Mutating a helical minibinder against a Pseudomonadota hydroxylase

The starting design was an 84-residue minibinder that laid its fourth helix across a loop-rich surface of the target, a hydroxylase from Pseudomonadota. All structures and all statements about binding here came from computation, with no experimental measurement behind them.

Target sequence: MSEADILDALHSVDDPEAGMSVVDLGLVYRVSASDNHVKVEMTMTSPACPLGDYLTDAVAEAVRRVSPDAEVEVVLVWDPPWTPERMSPEAQKRFGWTS

Starting binder sequence: SARRVLRRIEELRRMLDRVVETGSLDEAERFYRRALRLARRLPILPEERRDAIAIRREDGPVHRASFAFRVLLMMMERKARENQ

A model of the two together, with the target as the first chain:
């Protein structure tokens, strides 16, 4: 299962605060895949967000759906800090982030 | 003067953290009004900032609005710094 296939699966995981996918919001920093291990490094917009466990669990489930035999590791990372520029153009427009 | 604006933005950020922690719709509304009042002092064009941030009481709409509020504060901070 390619890293691109995994990234496509993550478009199905929405952040309930934003109503857009974790990928469109720029929350997924890196996907690393091997034959039997998938690691997703992602962030949140705030460390105070109570949805961290929910989102990391949802990401792991989406990965398991497309790679059922892999060991899945989802890690929250905070460096670099998330900024609105990481969002897709559509998400930036939706939330009023203009240049 | 920009230092005062940036300090007020930081106060709003701390207020937003409390709003998220408590889930208080009344505090979310007060936060939003204060943030918009300060934003009007900045060269921020109201393109579609309009802001249909839906605040509902029955199932914790504060969590749904918090992302939009954080983006608003980041925009205000950027504009305050650009006008220095």
């Amino acid at each position: 299962m390619s890293e691109a296939d995994i990234l496509d699966a993550l478009h199905s995981v929405d952040d309930p605060e934003a109503g857009m996918s974790v990928v469109d919001l720029g929350l997924v920093y890196r996907v690393s895949a091997s034959d039997n291990h998938v690691k997703v490094e992602m962030t949140m917009t705030s460390p105070a967000c109570p949805l961290g466990d929910y989102l990391t669990d949802a990401v792991a489930e989406a990965v398991r759906r497309v790679s059922p035999d892999a060991e899945v590791e989802v890690v929250l990372v905070w460096d670099p800090p998330w900024t609105p520029e990481r969002m897709s153009p559509e998400a930036q427009k939706r939330f009023g982030w203009t240049s | 003067s920009a230092r005062r604006v940036l300090r007020r933005i930081e106060e709003l950020r701390r207020m937003l953290d409390r709003v998220v922690e408590t889930g208080s719709l009344d505090e979310a509304e007060r936060f939003y009004r204060r943030a918009l009042r300060l934003a009007r002092r900045l060269p921020i064009l109201p393109e579609e900032r309009r802001d249909a941030i839906a605040i509902r009481r029955e199932d914790g709409p504060v969590h749904r609005a918090s992302f939009a509020f954080r983006v608003l504060l980041m925009m205000m901070e950027r504009k305050a710094r650009e006008n220095q």

The binder's Phe67 sat in a largely hydrophobic pocket formed by the target's Ala18, Leu25, Thr45, Trp82, Met87 and Phe95. Beside it, binder Ser66 hydrogen-bonded to target Glu17, and binder Arg70 rested on target Ser46. The binder's Ala68, Val71, Met74 and Met75 covered a patch around the target's Trp82, Phe95 and Trp97. Farther along, binder Arg78 lay against Trp97 and hydrogen-bonded to the backbone of target Thr98. Each candidate was made from and compared with the baseline, the best design up to that point.

The first candidate combined V71A and M75I. Val71 had touched the target's Phe95 and Trp97, and Met75 its Trp97 and Thr98. The pair was predicted to impair binding and was dropped. No reliable bound arrangement emerged. Shorter side chains may have covered the aromatic patch poorly, though neither mutation could be blamed individually.

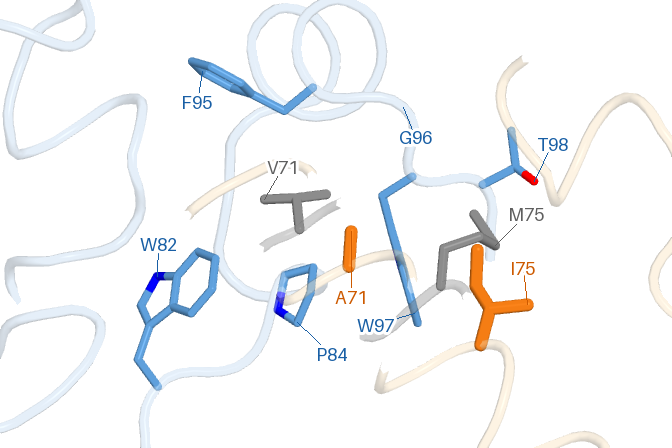
V71A and M75I near target Phe95, Trp97 and Thr98, with old side chains in gray, new ones in orange and target residues in blue. The close-ups each come from a single predicted structure, whose polar contacts are dashed; the text counts only contacts that most of the models share.

Next came E21R in the first helix and I53E in the third, where neither original residue had a consistent target contact. Predicted affinity rose, and both mutations entered the baseline. The new side chains made no stable contact either, but binder Asp17 now touched target Ala48. An indirect effect on the seating of the first helix was possible, although the contacts left the cause open.

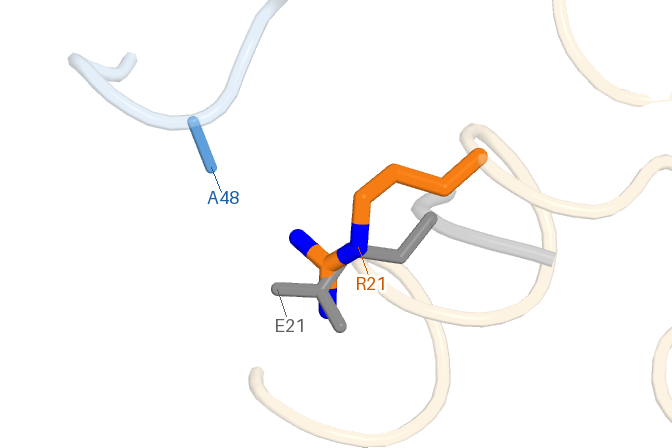
E21R shown with target Ala48.

M74F replaced a methionine that lay against the target's Trp82 and Pro84. This candidate was predicted to bind more tightly and became the baseline. Phe74 kept both partners and also reached target Thr83 and Trp97. A broad, rigid ring probably suited the proline and tryptophan surfaces better than a flexible chain did.

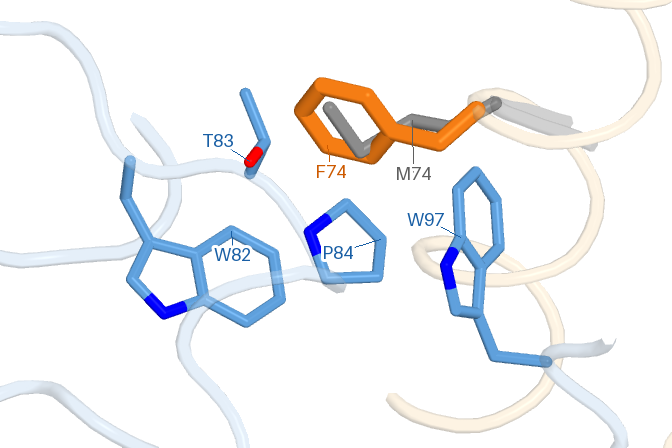
M74F among target Trp82, Thr83, Pro84 and Trp97.

A68H changed an alanine in contact with target Phe95. The mutation was predicted to improve binding and was kept. His68 still touched only Phe95, so the gain may have come from an imidazole offering that ring more surface than a methyl group could.

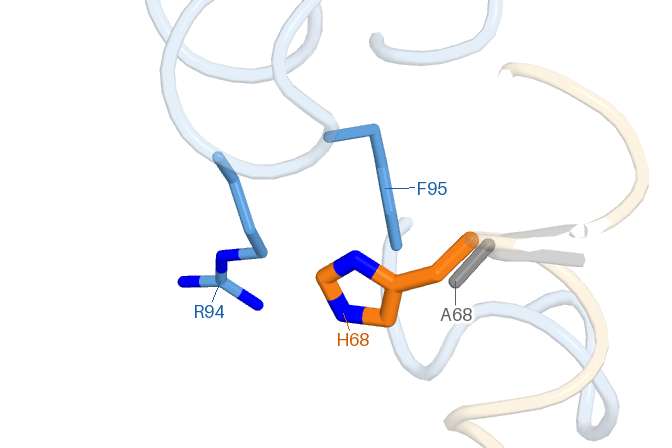
A68H beside target Arg94 and Phe95.

In the first helix, V20Q altered a valine resting on target Pro50. Predicted affinity fell, and Val20 stayed. Gln20 left the proline and hydrogen-bonded to target Glu17, while the binder's Ser66 lost its hydrogen bond to that glutamate and Phe67 and Arg70 stopped packing against it. The new bond seemed to come at the expense of better interactions.

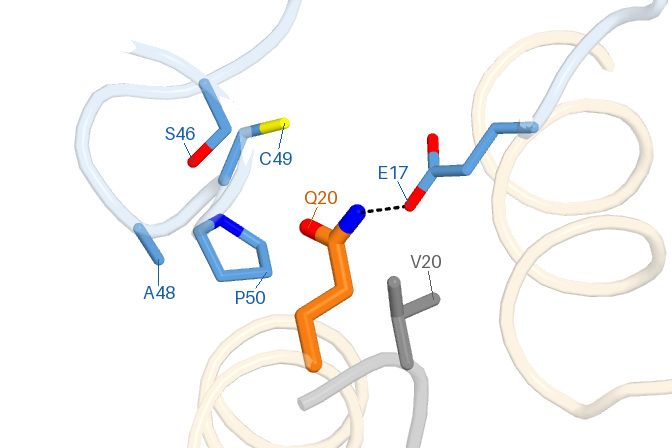
V20Q with target Glu17, Ser46 and Pro50.

Another candidate paired D26E with M75K. Asp26, in the second helix, had no regular partner on the target, and Met75 touched target Trp97. The result was expected to be a stronger binder, so both mutations were carried forward. Lys75 stayed on Trp97 and added a hydrogen bond to the backbone of target Gly96, and binder Arg70 shifted its packing from target Glu17 to Thr45. Since Glu26 formed no lasting contact, the lysine was the likelier contributor, though this candidate did not separate the two.

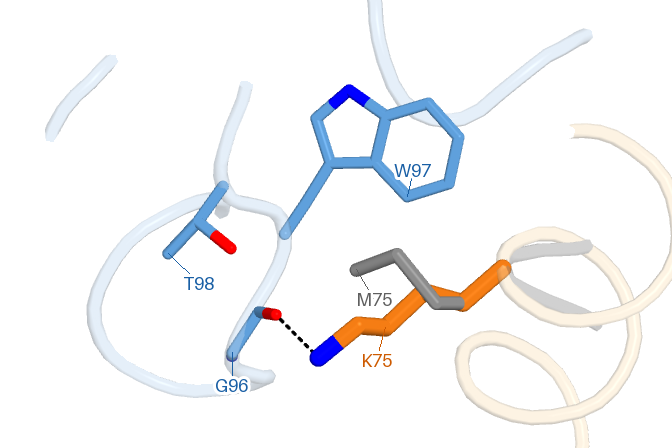
M75K next to target Gly96, Trp97 and Thr98.

K75V then replaced that lysine, with its contacts to target Gly96 and Trp97. The candidate was predicted to bind more weakly and was set aside. Val75 still touched Trp97 but had no side-chain donor for Gly96. Binder Glu48 gained a hydrogen bond to target Thr98, whereas binder Arg78 lost the salt bridge it had by then formed with target Glu85. A short, branched side chain apparently fitted this loop less well than lysine.

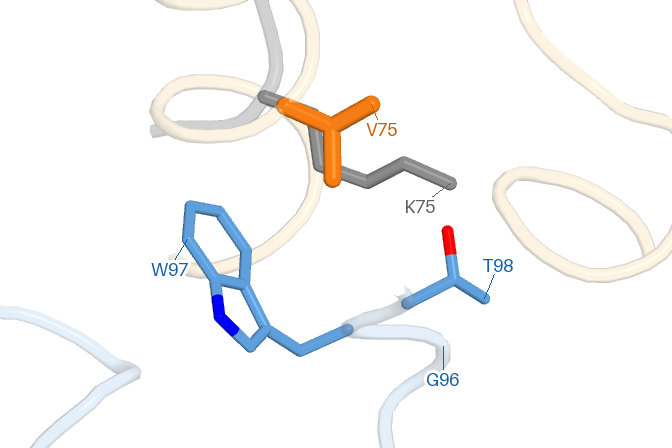
K75V alongside target Gly96, Trp97 and Thr98.

L45P and F74M were made together. Leu45 sat in a binder loop without persistent target contact, and Phe74 lay on target Trp82, Pro84 and Trp97. Predicted affinity fell sharply, leaving the baseline unchanged. Met74 touched the same residues and Pro45 gained no partner, but the salt bridge from binder Arg78 to target Glu85 disappeared. Undoing M74F probably explained part of the loss, and proline may also have strained the loop.

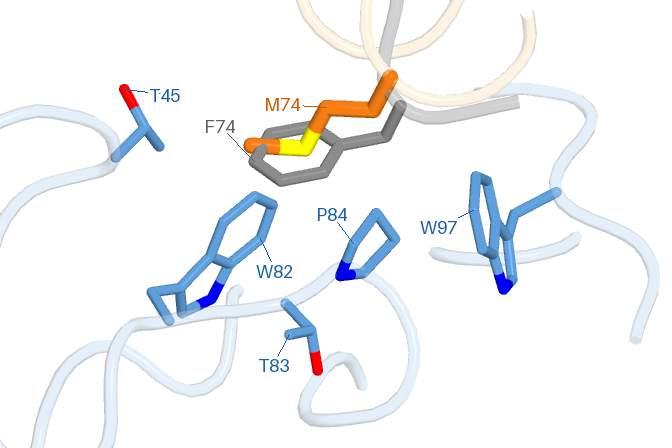
F74M facing target Trp82, Pro84 and Trp97.

F67R and R78T changed the phenylalanine in the pocket and the arginine that contacted target Glu85, Trp97 and Thr98. This candidate was expected to be a far weaker binder and was discarded. It could not be placed on the target with confidence. Burying a charge among hydrophobic residues and shortening a salt-bridging side chain were both plausible causes.

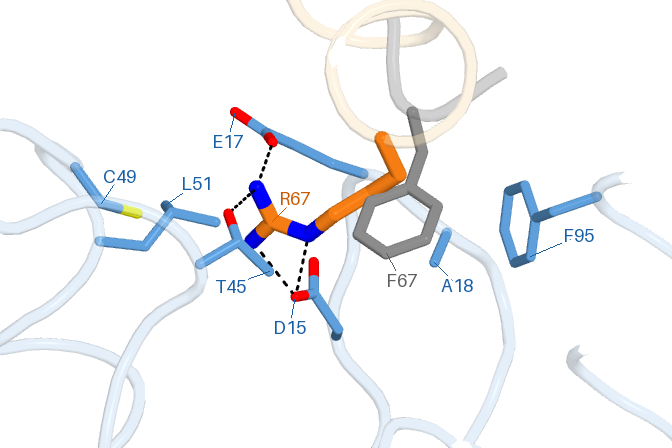
F67R with target Asp15, Glu17, Ala18, Thr45 and Phe95.

R70T replaced an arginine that, in the baseline, formed a salt bridge with target Glu17 and both touched and hydrogen-bonded to target Thr45. It was predicted to impair binding severely and was not kept. Thr70 only grazed target Thr45 and Trp82, and binder Ser66 and Phe67 no longer packed against Glu17. Threonine likely lacked the reach and charge to hold this polar cluster together.

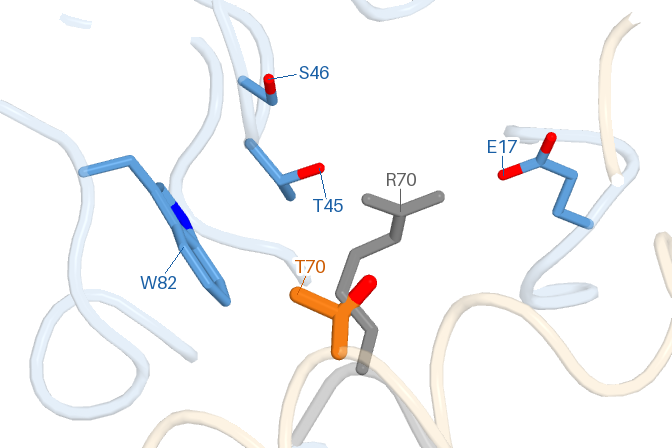
R70T near target Glu17, Thr45, Ser46 and Trp82.

K75R exchanged the lysine on target Gly96 and Trp97 for another positively charged residue. Binding was predicted to be weaker, so Lys75 remained. Arg75 preserved both the backbone hydrogen bond and the tryptophan contact. The contacts therefore did not explain the difference, and charge plus that bond was evidently not enough to match lysine.

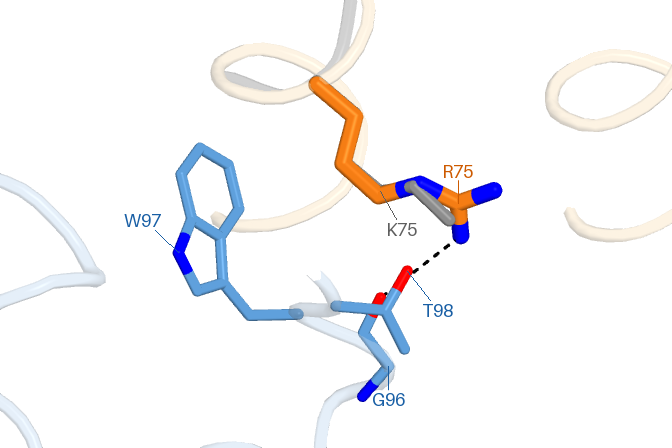
K75R by target Gly96, Trp97 and Thr98.

R78Q altered the arginine that paired with target Glu85, lay on Trp97 and bonded to the Thr98 backbone. The candidate was predicted to bind much more weakly and was rejected. Gln78 retained only the Trp97 contact, suggesting that arginine's charged tip supplied much of the value of this position.

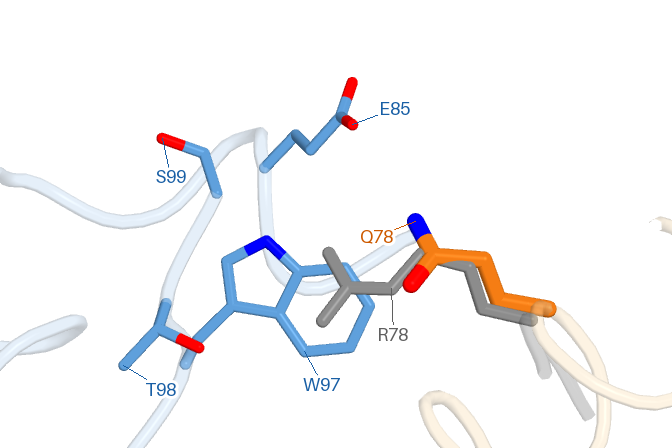
R78Q with target Glu85, Trp97 and Thr98.

R21L was then combined with R70L. Arg21 had by this stage settled against target Pro50, while Arg70 engaged target Glu17 and Thr45. Predicted affinity dropped steeply, and both arginines stayed. Leu21 only brushed Pro50. Leu70 touched Thr45 without the hydrogen bond or salt bridge, and binder Ser66 lost hold of Glu17. The damage around Glu17 resembled that from R70T, although either mutation could have contributed.

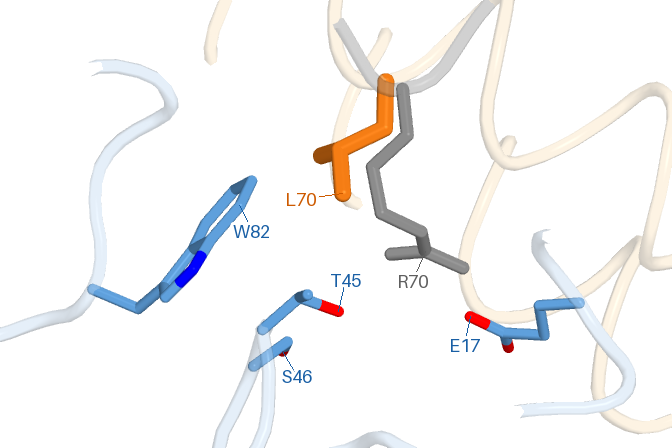
R70L beside target Glu17, Thr45, Ser46 and Trp82.

A further candidate joined R70T, at the arginine on target Glu17 and Thr45, with F74Y, at the ring on target Trp82, Pro84 and Trp97. It was expected to be a much weaker binder, and the baseline stood. Tyr74 kept the ring's contacts and hydrogen-bonded to the Trp82 backbone, but Thr70 hardly reached the target and the binder shifted position. R70T alone had already caused a large predicted loss, so the effect of tyrosine remained unresolved.

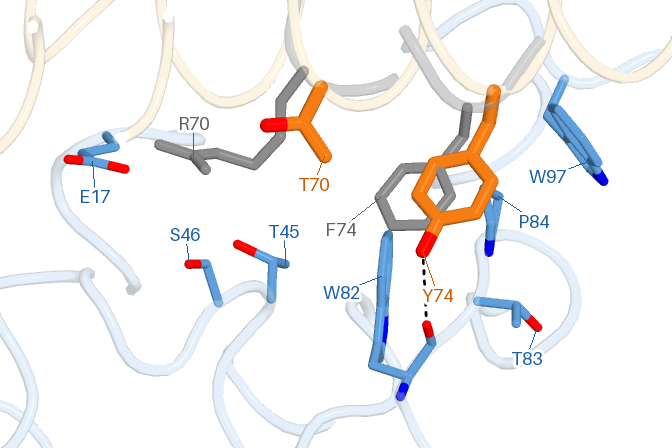
F74Y and R70T with target Glu17, Thr45, Trp82, Pro84 and Trp97.

H68P replaced the histidine lying against target Phe95. The mutation was predicted to impair binding greatly and was dropped. Pro68 still touched Phe95, but binder Val71 lost contact with target Trp97. Proline lacks a backbone amide hydrogen and may have distorted the main binding helix.

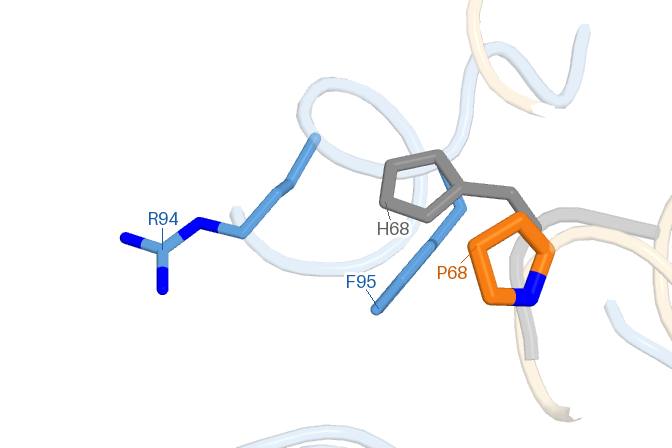
H68P next to target Arg94 and Phe95.

F74I changed the ring that spanned target Trp82, Pro84 and Trp97. A large fall in predicted affinity followed, and Phe74 was retained. Ile74 touched Pro84 and Trp97 but missed Trp82, and binder Arg78 lost its bond to the target's Thr98 backbone. Together with the methionine results, this suggested that the site favored an aromatic shape over hydrophobicity alone.

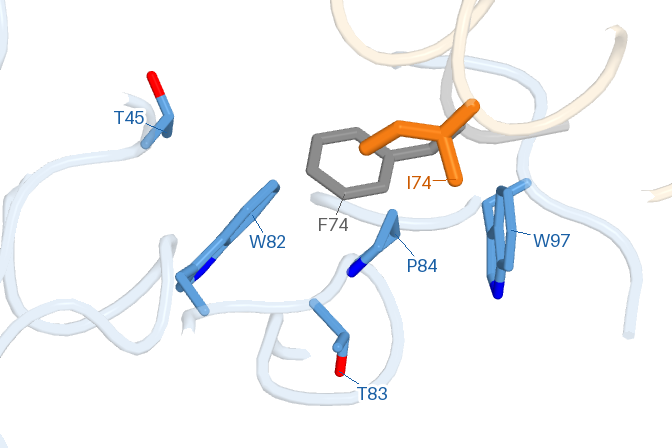
F74I among target Trp82, Pro84 and Trp97.

F67Y and V71F enlarged the pocket phenylalanine and the valine on target Phe95 and Trp97. The candidate was predicted to bind far more weakly and was not adopted. Tyr67 hydrogen-bonded to target Asp15 but lost Glu17 and Met87, while Phe71 left the valine's partners for target Pro84, Met87, Gln92 and Gly96. The binder moved, and its Ser66 separated from Glu17. The added bulk may have unseated the helix, though each mutation's share was unknown.

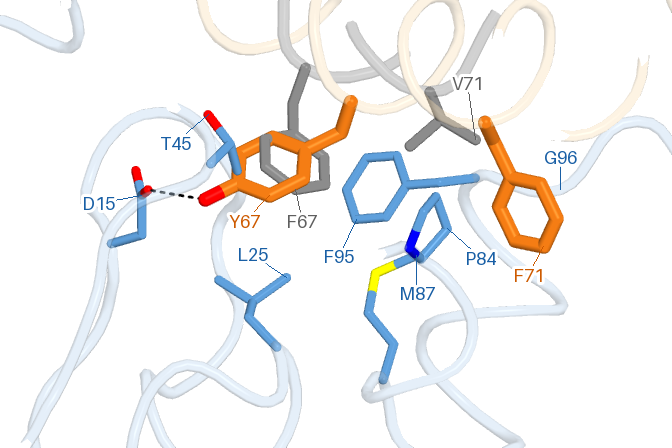
F67Y and V71F with target Asp15, Leu25, Pro84, Met87 and Phe95.

R21L was also made alone, at the arginine touching target Pro50. Predicted affinity fell markedly, so Arg21 stayed. Leu21 still lay on Pro50, while the distant salt bridge from binder Arg78 to target Glu85 was lost. Local contacts did not account for so large an effect. Positive charge may help near this acidic target, which would also fit the result of the candidate containing E21R.

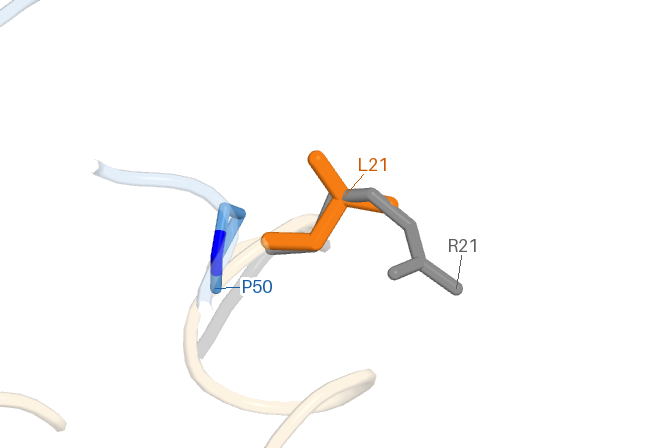
R21L beside target Pro50.

The best design overall carried E21R, D26E, I53E, A68H, M74F and M75K. It was predicted to bind far more tightly than the starting design, and its interface was modelled with confidence.

Final binder sequence: SARRVLRRIEELRRMLDRVVRTGSLEEAERFYRRALRLARRLPILPEERRDAEAIRREDGPVHRASFHFRVLLFKMERKARENQ

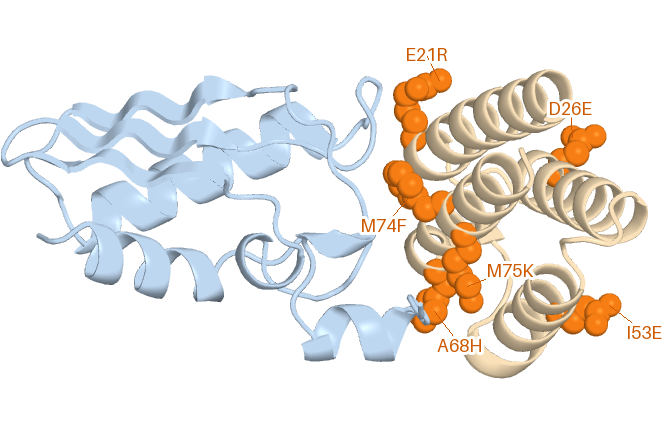
The whole final complex, with the target in pale blue, the binder in pale orange and side chains that differ from the start as orange spheres.

The predictions favored a binder helix with a hydrophobic, aromatic center and long, positively charged residues at its edges. In the center, Phe67 filled the target's pocket, His68 and Val71 covered target Phe95, and Phe74 spanned target Trp82, Pro84 and Trp97. At the edges, binder Ser66 and Arg70 held target Glu17, Lys75 reached the backbone of target Gly96, and Arg78 linked target Glu85 and Thr98. On the binder's first helix, Val20 and Arg21 were preferred beside target Pro50, with Asp17 hydrogen-bonding to target Ser46.

The predictions disfavored the shorter, neutral replacements tried for binder Arg21, Arg70 and Arg78, as well as glutamine at 20, proline at 68, nonaromatic residues at 74, and valine or even arginine at 75. Changes to Phe67 and Val71 also fared poorly, though they were only tried in double mutants. A new hydrogen bond did not raise predicted affinity in any candidate where binder Ser66 lost contacts with target Glu17.